Engineer: The target is nicotinamide-nucleotide adenylyltransferase.

Target sequence: MMRAFYIGRFQPYHFGHHAVITRIAEEVDELVIGIGSAQKSHEATDPFTAGERVLMLYNALENLPVRHYVLPIEDVRYNSIWVHHVASRTPRFDVVYSNNPLVIQLFREAGFCVKESPLYVRERYSGTEIRRRMIAGEKWEHLVPKPVAETIKDIDGITRLRNVSASDSNFSL

Starting minibinder: MSHLTPKQRENVEWHIEAFAEAYEEKFGPGTAERARRVLYRLADQMSAQEFLLLLAGVEPDEFEELERLA

Here is the predicted structure of the unmutated complex.
């Protein structure tokens, strides 16, 4: 039994992520999906909560043919302890898939087998480009799985993103 | 799309409509029906997952690539 680990911010989950995850699922028996920067929300670069992102992934991956776990992982202050932090929050895994150079370096230094994930990259699939379209009123729904678009609409996520991205959006509690 | 479950069909049709709306926004009124016709033919030729990944791989201005496959 082979269990993989894959981590992303998913702000929001999009078809670029989906293509990678479906390709990993062809090679492994189980998949641990980390939601990175889980503590961030209501910011221009990170509008959605970890819970909202869990819901997006849960519904988008309903038909993924492997058992998978969606686990929020908060940032830590020191990169040197980050792999240990991930391991403390996840089931054991045998292989890490990533195209993030820092993630690759940290896991390799920790002795993990790391594979570069197949990069399904079009500029339109970046979270940055999708969020830009949402703010500008340009079509974005075709860039994400249907359940992700539905979740964003249900939480009035476009309004949230526009408000927190405005020059007056420096909120303090 | 008789090879799809009702849920898969609903999902595929939603994405066909999302693309067709983006296509019409780019190329003008009345163009969505042309896009739908091509996309329904493609959806008949492959699994729901294959279709959705194929569709996600192209923007409206790359639609000619999809027409060649149909």
């Amino acid at each position: 039994m082979m269990r993989a680990f894959y981590i992303g911010r998913f702000q929001p989950y999009h078809f670029g992520h989906h293509a990678v995850i479906t390709r990993i699922a062809e090679e492994v028996d189980e998949l641990v999906i980390g939601i990175g920067s889980a503590q961030k929300s209501h910011e221009a670069t990170d509008p959605f909560t970890a819970g909202e992102r869990v819901l997006m992934l849960y519904n988008a991956l309903e038909n993924l043919p492997v058992r998978h776990y969606v686990l929020p992982i908060e940032d830590v202050r020191y990169n040197s302890i980050w792999v240990h932090h991930v391991a403390s929050r996840t089931p054991r895994f045998d292989v890490v898939y990533s195209n993030n150079p820092l993630v690759i370096q940290l896991f390799r230094e920790a002795g993990f087998c790391v594979k570069e994930s197949p990069l399904y990259v079009r500029e339109r699939y970046s979270g940055t480009e999708i969020r830009r379209r949402m703010i500008a009123g340009e079509k974005w729904e075709h860039l994400v799985p249907k359940p992700v678009a539905e979740t964003i609409k249900d939480i009035d996520g476009i309004t949230r993103l526009r408000n927190v991205s405005a020059s007056d959006s420096n909120f303090s509690l | 799309m008789s090879h799809l479950t009702p849920k898969q069909r609903e999902n595929v049709e939603w994405h066909i409509e999302a693309f067709a709306e983006a296509y019409e926004e780019k190329f003008g009124p009345g163009t969505a029906e042309r896009a739908r016709r091509v996309l329904y033919r493609l959806a008949d030729q492959m699994s729901a997952q294959e279709f959705l990944l194929l569709l996600a791989g192209v923007e409206p201005d790359e639609f000619e690539e999809l027409e060649r496959l149909a």

Analyst: None of these binders has been made or tested; all structures and binding effects are predictions.

Engineer: The first mutant changes binder Trp14 to Tyr and Gly57 to Ser. Trp14 rests against target Glu141, Lys146 and Ala149, while Gly57's backbone hydrogen-bonds to target Arg122, Arg124 and Tyr125. How does this affect affinity?

Analyst: It lowers predicted affinity, and no reliable binding pose emerges. Either change could be responsible, and neither is kept.

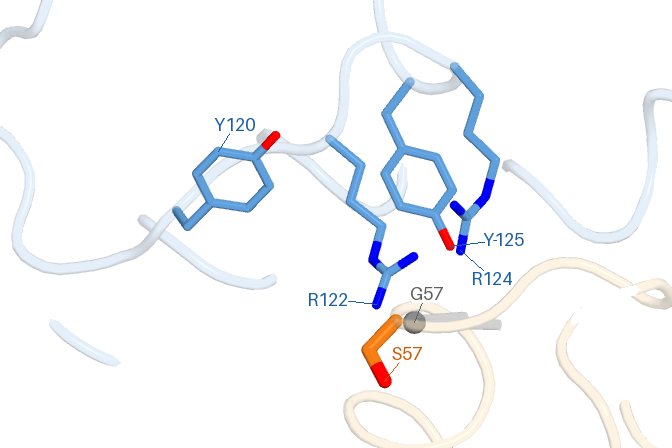
Gly57 to Ser near target Arg122, Arg124 and Tyr125, with the old side chain gray, the new one orange and target residues blue. These views use one predicted model apiece and draw its polar contacts as dashes; the text goes by what most predictions agree on, which may be fewer bonds.

Engineer: Loop residue Val58 only grazes target Arg124 and Tyr125. Does Val58 to Ala strengthen the binder's hold?

Analyst: Yes, predicted binding is much stronger, making this the best design so far. Ala58 only brushes target Arg122 and His142, but Gly57 and Glu59 now hydrogen-bond to His142, while the loop's backbone bonds to target Tyr125 disappear. The smaller side chain may let the loop settle differently.

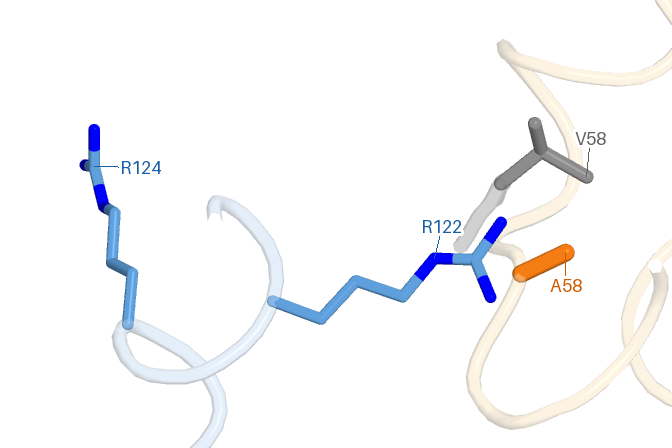
Val58 to Ala beside target Arg122 and Arg124.

Engineer: Ala56 touches target Phe15 and bonds through its backbone to target Arg122. Glu59 contacts target Tyr125, salt-bridges Arg133 and hydrogen-bonds to His142. What's the verdict on Ala56 to Glu with Glu59 to Ala?

Analyst: Unfavorable: much weaker predicted binding, with no dependable pose. Putting charge beside an aromatic ring could hurt, as could removing a salt bridge.

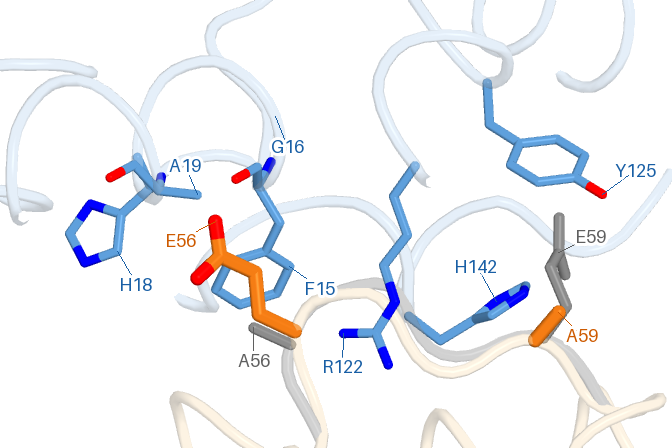
Ala56 to Glu and Glu59 to Ala, overlaid on the earlier pose near target Phe15, Arg122 and His142.

Engineer: Gly57 shares a backbone-to-backbone hydrogen bond with target His142. True or false: Gly57 to Leu costs binding.

Analyst: True, the predicted loss is large and the pose uncertain. Glycine has no side chain and allows unusual backbone angles, which may be what lets the loop approach so closely.

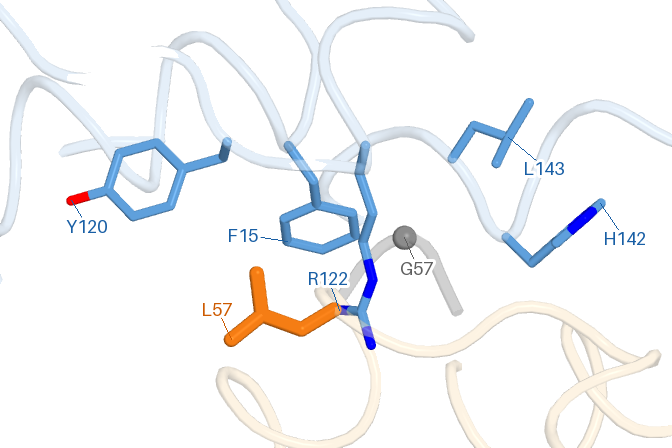
Gly57 to Leu, overlaid on the earlier pose near target Phe15, Arg122 and His142.

Engineer: Leu4 has no lasting target contact, while Glu25, on the first helix, lies against target Lys139 and hydrogen-bonds to its backbone. How do Leu4 to Tyr and Glu25 to Gln affect affinity?

Analyst: They raise predicted affinity, and both are carried forward. Tyr4 makes no lasting contact either. Gln25 keeps the Lys139 contacts, touches target Glu138 and bonds to target Gly137's backbone. A neutral amide can donate hydrogen bonds and may sit better beside an acidic residue, though Tyr4 could contribute indirectly.

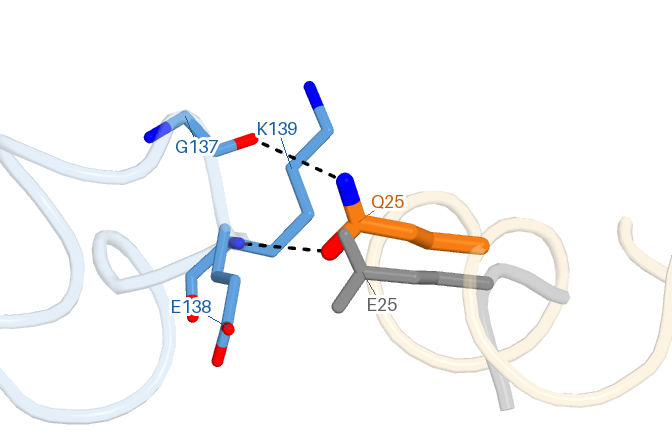
Glu25 to Gln beside target Gly137, Glu138 and Lys139.

Engineer: Gln25 has those contacts, and Glu59 touches target Arg124 while bonding to Arg133 and His142. Does Gln25 to His with Glu59 to Trp strengthen binding?

Analyst: No, modelled binding falls sharply, leaving no trustworthy pose. Tryptophan cannot replace the salt bridge, and histidine may not reproduce the amide's bonds.

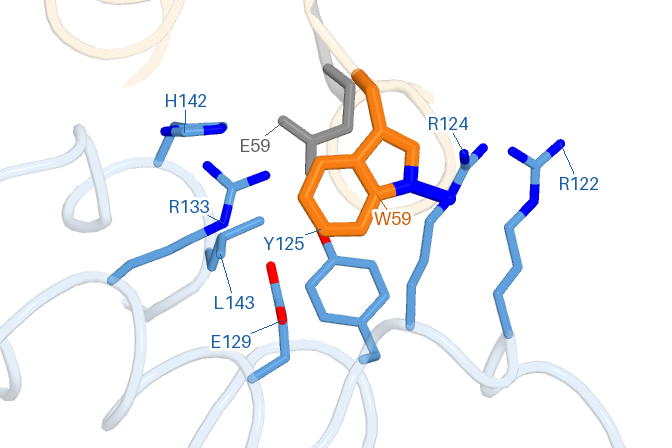
Glu59 to Trp among target Arg124, Arg133 and His142.

Engineer: Binder His15 nestles against target Phe15, Pro145 and Lys146, hydrogen-bonding to Lys146's backbone. Glu21 salt-bridges target Lys139. What's the verdict on His15 to Tyr with Glu21 to Thr?

Analyst: Unfavorable: far weaker computed binding and no settled pose. Tyrosine may be too long for histidine's niche, and threonine lacks the charge to pair with lysine.

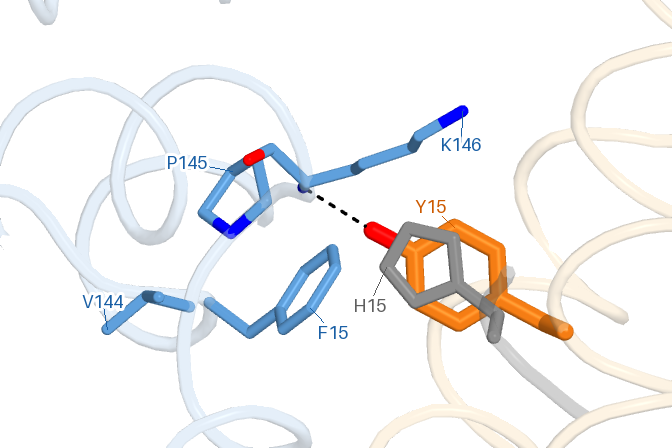
His15 to Tyr beside target Phe15, Pro145 and Lys146.

Engineer: Lys7 salt-bridges target Glu62, and Glu21 pairs with target Lys139. True or false: Lys7 to His with Glu21 to Lys costs binding.

Analyst: True, a great deal is predicted to be lost, and the placement becomes unreliable. Both charge pairs are probably disrupted, and Lys21 could repel Lys139.

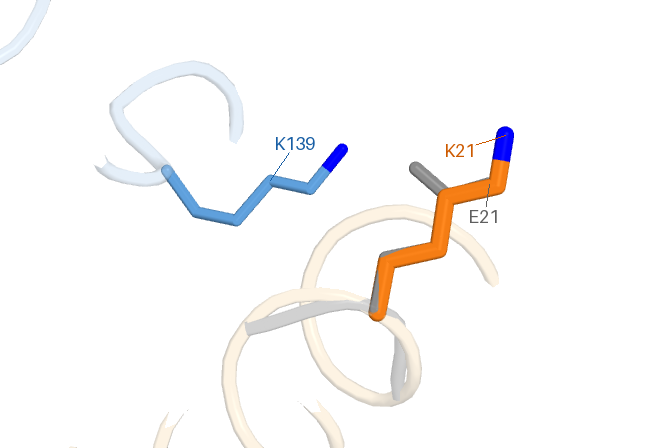
Glu21 to Lys, overlaid on the earlier pose beside target Lys139.

Engineer: Ala22 sits against target Lys139 and His142, and Ala58 just brushes His142. How do Ala22 to Ile and Ala58 to Glu affect affinity?

Analyst: Predicted affinity drops steeply, without a credible pose. Either larger side chain might crowd His142, and crowding at 58 would fit alanine's advantage over valine.

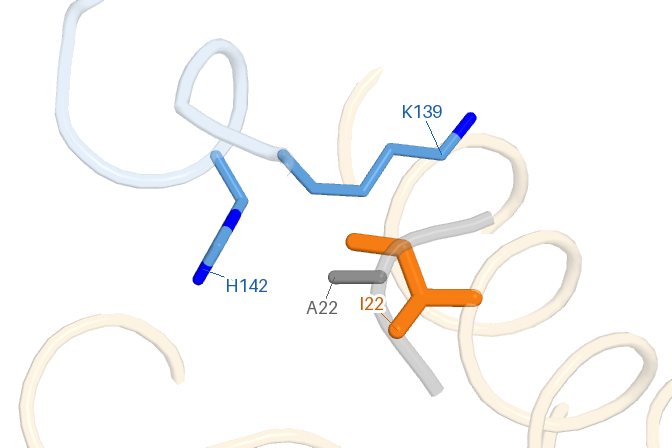
Ala22 to Ile beside target Lys139 and His142.

Engineer: Trp14 covers target Glu141, Lys146 and Ala149, and the binder's own Glu62 salt-bridges target Arg122 and Arg124. Does Trp14 to Val with Glu62 to Gln tighten the hold?

Analyst: No, expected binding is much weaker and the pose doubtful. Valine offers far less surface and glutamine no charge, so both could matter.

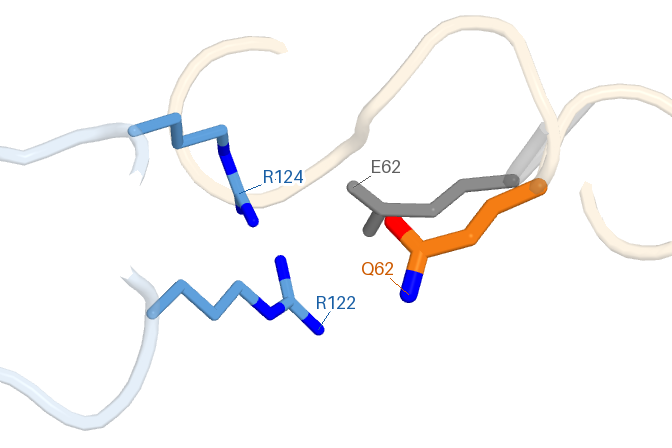
Binder Glu62 to Gln, overlaid on the earlier pose near target Arg122 and Arg124.

Engineer: Trp14 holds that same patch, and Gly57 bonds to target His142's backbone. What's the verdict on Trp14 to Tyr with Gly57 to Ala?

Analyst: Unfavorable: a large predicted loss, with no clear pose. Even a methyl group may be too much at 57, but the smaller ring at 14 could also be responsible.

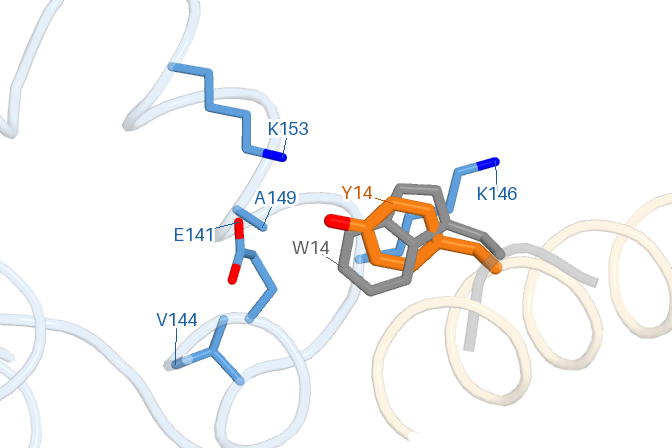
Trp14 to Tyr near target Glu141, Lys146 and Ala149.

Engineer: Leu52, on the third helix, has no stable target contact. Ala56 touches target Phe15, and its backbone now bonds to target Tyr125. True or false: Leu52 to Ile with Ala56 to Gly costs binding.

Analyst: False; predicted binding improves, giving a new best design so far. Ile52 meets target Phe15, Gly56 only skims it, and Leu53 reaches target Thr22, although Gln25 loses target Gly137 and Glu138. Trimming residue 56 may make room for isoleucine's hydrophobic contact, but neither change appears alone.

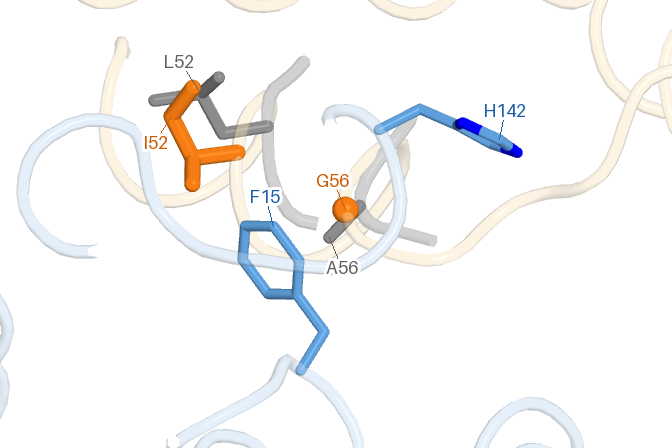
Leu52 to Ile and Ala56 to Gly near target Phe15 and His142.

Engineer: Ala18 lies against target Glu141 and His142, and Gly57 retains its His142 bond. How do Ala18 to Gln and Gly57 to Ile affect affinity?

Analyst: They greatly lower predicted affinity. Gln18 adds a hydrogen bond to target Lys139, but Ile57's backbone trades His142 for target Tyr125. That resembles the starting loop, suggesting that bulk at 57 displaces it, though Gln18 may share responsibility.

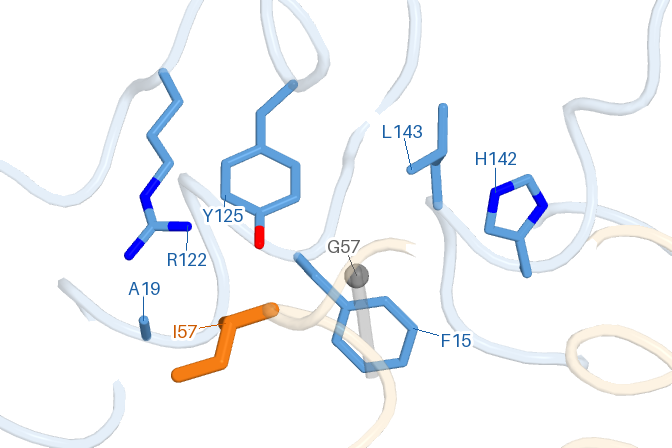
Gly57 to Ile among target Phe15, Tyr125 and His142.

Engineer: Gly57 and Glu59 both bond to target His142, and Glu59 also pairs with target Arg133. Does Gly57 to Tyr with Glu59 to Leu strengthen binding?

Analyst: No, it is predicted to weaken greatly. Tyr57 contacts target Ala19, Leu119 and Tyr125, and Leu59 touches target Arg124. This packing apparently cannot replace the lost His142 bonds and salt bridge.

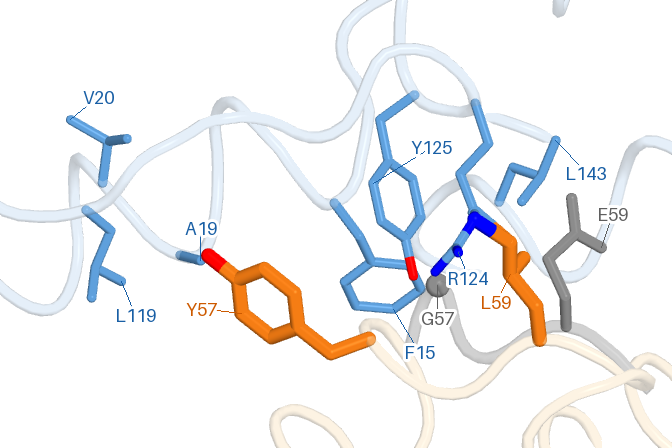
Gly57 to Tyr and Glu59 to Leu near target Ala19, Leu119, Arg124 and Tyr125.

Engineer: Leu54's backbone bonds to target Arg122, and binder Glu62 pairs with target Arg122 and Arg124. What's the verdict on Leu54 to Glu with Glu62 to Trp?

Analyst: Unfavorable: weaker predicted binding. Neither new residue keeps a lasting target contact, so the acid at 54 does not appear to stand in for the one removed at 62.

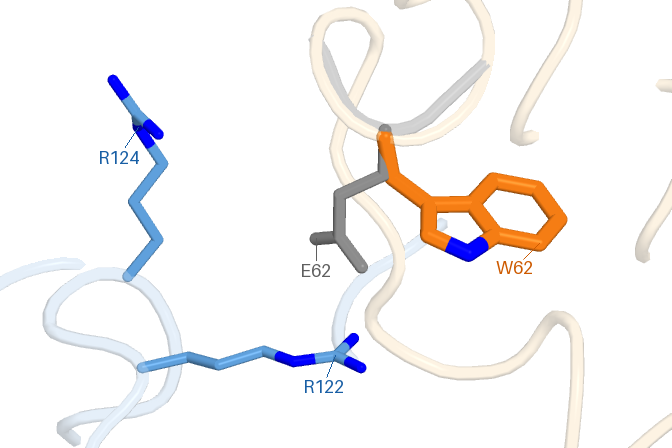
Binder Glu62 to Trp near target Arg122 and Arg124.

Engineer: Which design is best overall?

Analyst: The one combining Leu4 to Tyr, Glu25 to Gln, Leu52 to Ile, Ala56 to Gly and Val58 to Ala. Its interface is modelled with confidence, and its predicted binding is far stronger than the starting design's.

Final sequence: MSHYTPKQRENVEWHIEAFAEAYEQKFGPGTAERARRVLYRLADQMSAQEFILLLGGAEPDEFEELERLA

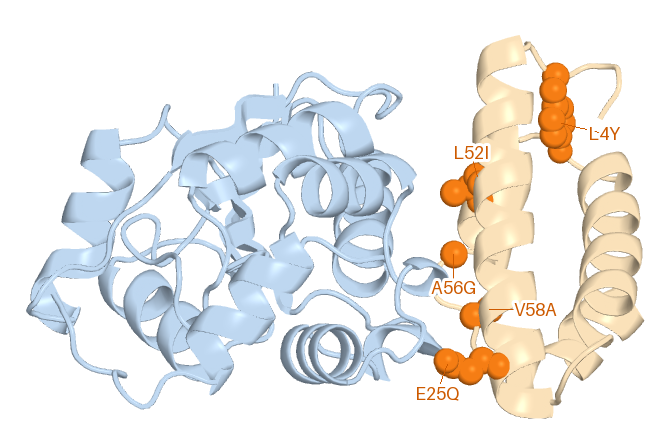
The final complex, with the target pale blue, the binder pale orange and side chains that differ from the start as orange spheres.

Engineer: What does this target want from a binder?

Analyst: The predictions favor a compact loop beside target His142, with glycine at 57 and alanine at 58, the clearest preferences because single changes isolate them. The other preferences rest on paired changes or modelled contacts.

On the binder's first helix, they favor broad Trp14 over target Glu141, Lys146 and Ala149, hydrogen-bonding His15 by target Pro145 and Lys146, small alanines at 18 and 22, and neutral Gln25 by target Lys139. Further along, they favor hydrophobic Ile52, together with Gly56, at target Phe15.

Complementary charges complete the predicted interface: binder Lys7 meets target Glu62, and binder Glu10, Glu21 and Glu59 meet target Lys146, Lys139 and Arg133 respectively. Binder Glu62 bridges target Arg122 and Arg124. The predictions argue against removing or reversing these charges, shrinking Trp14, or adding bulk to the loop, even when that creates new contacts.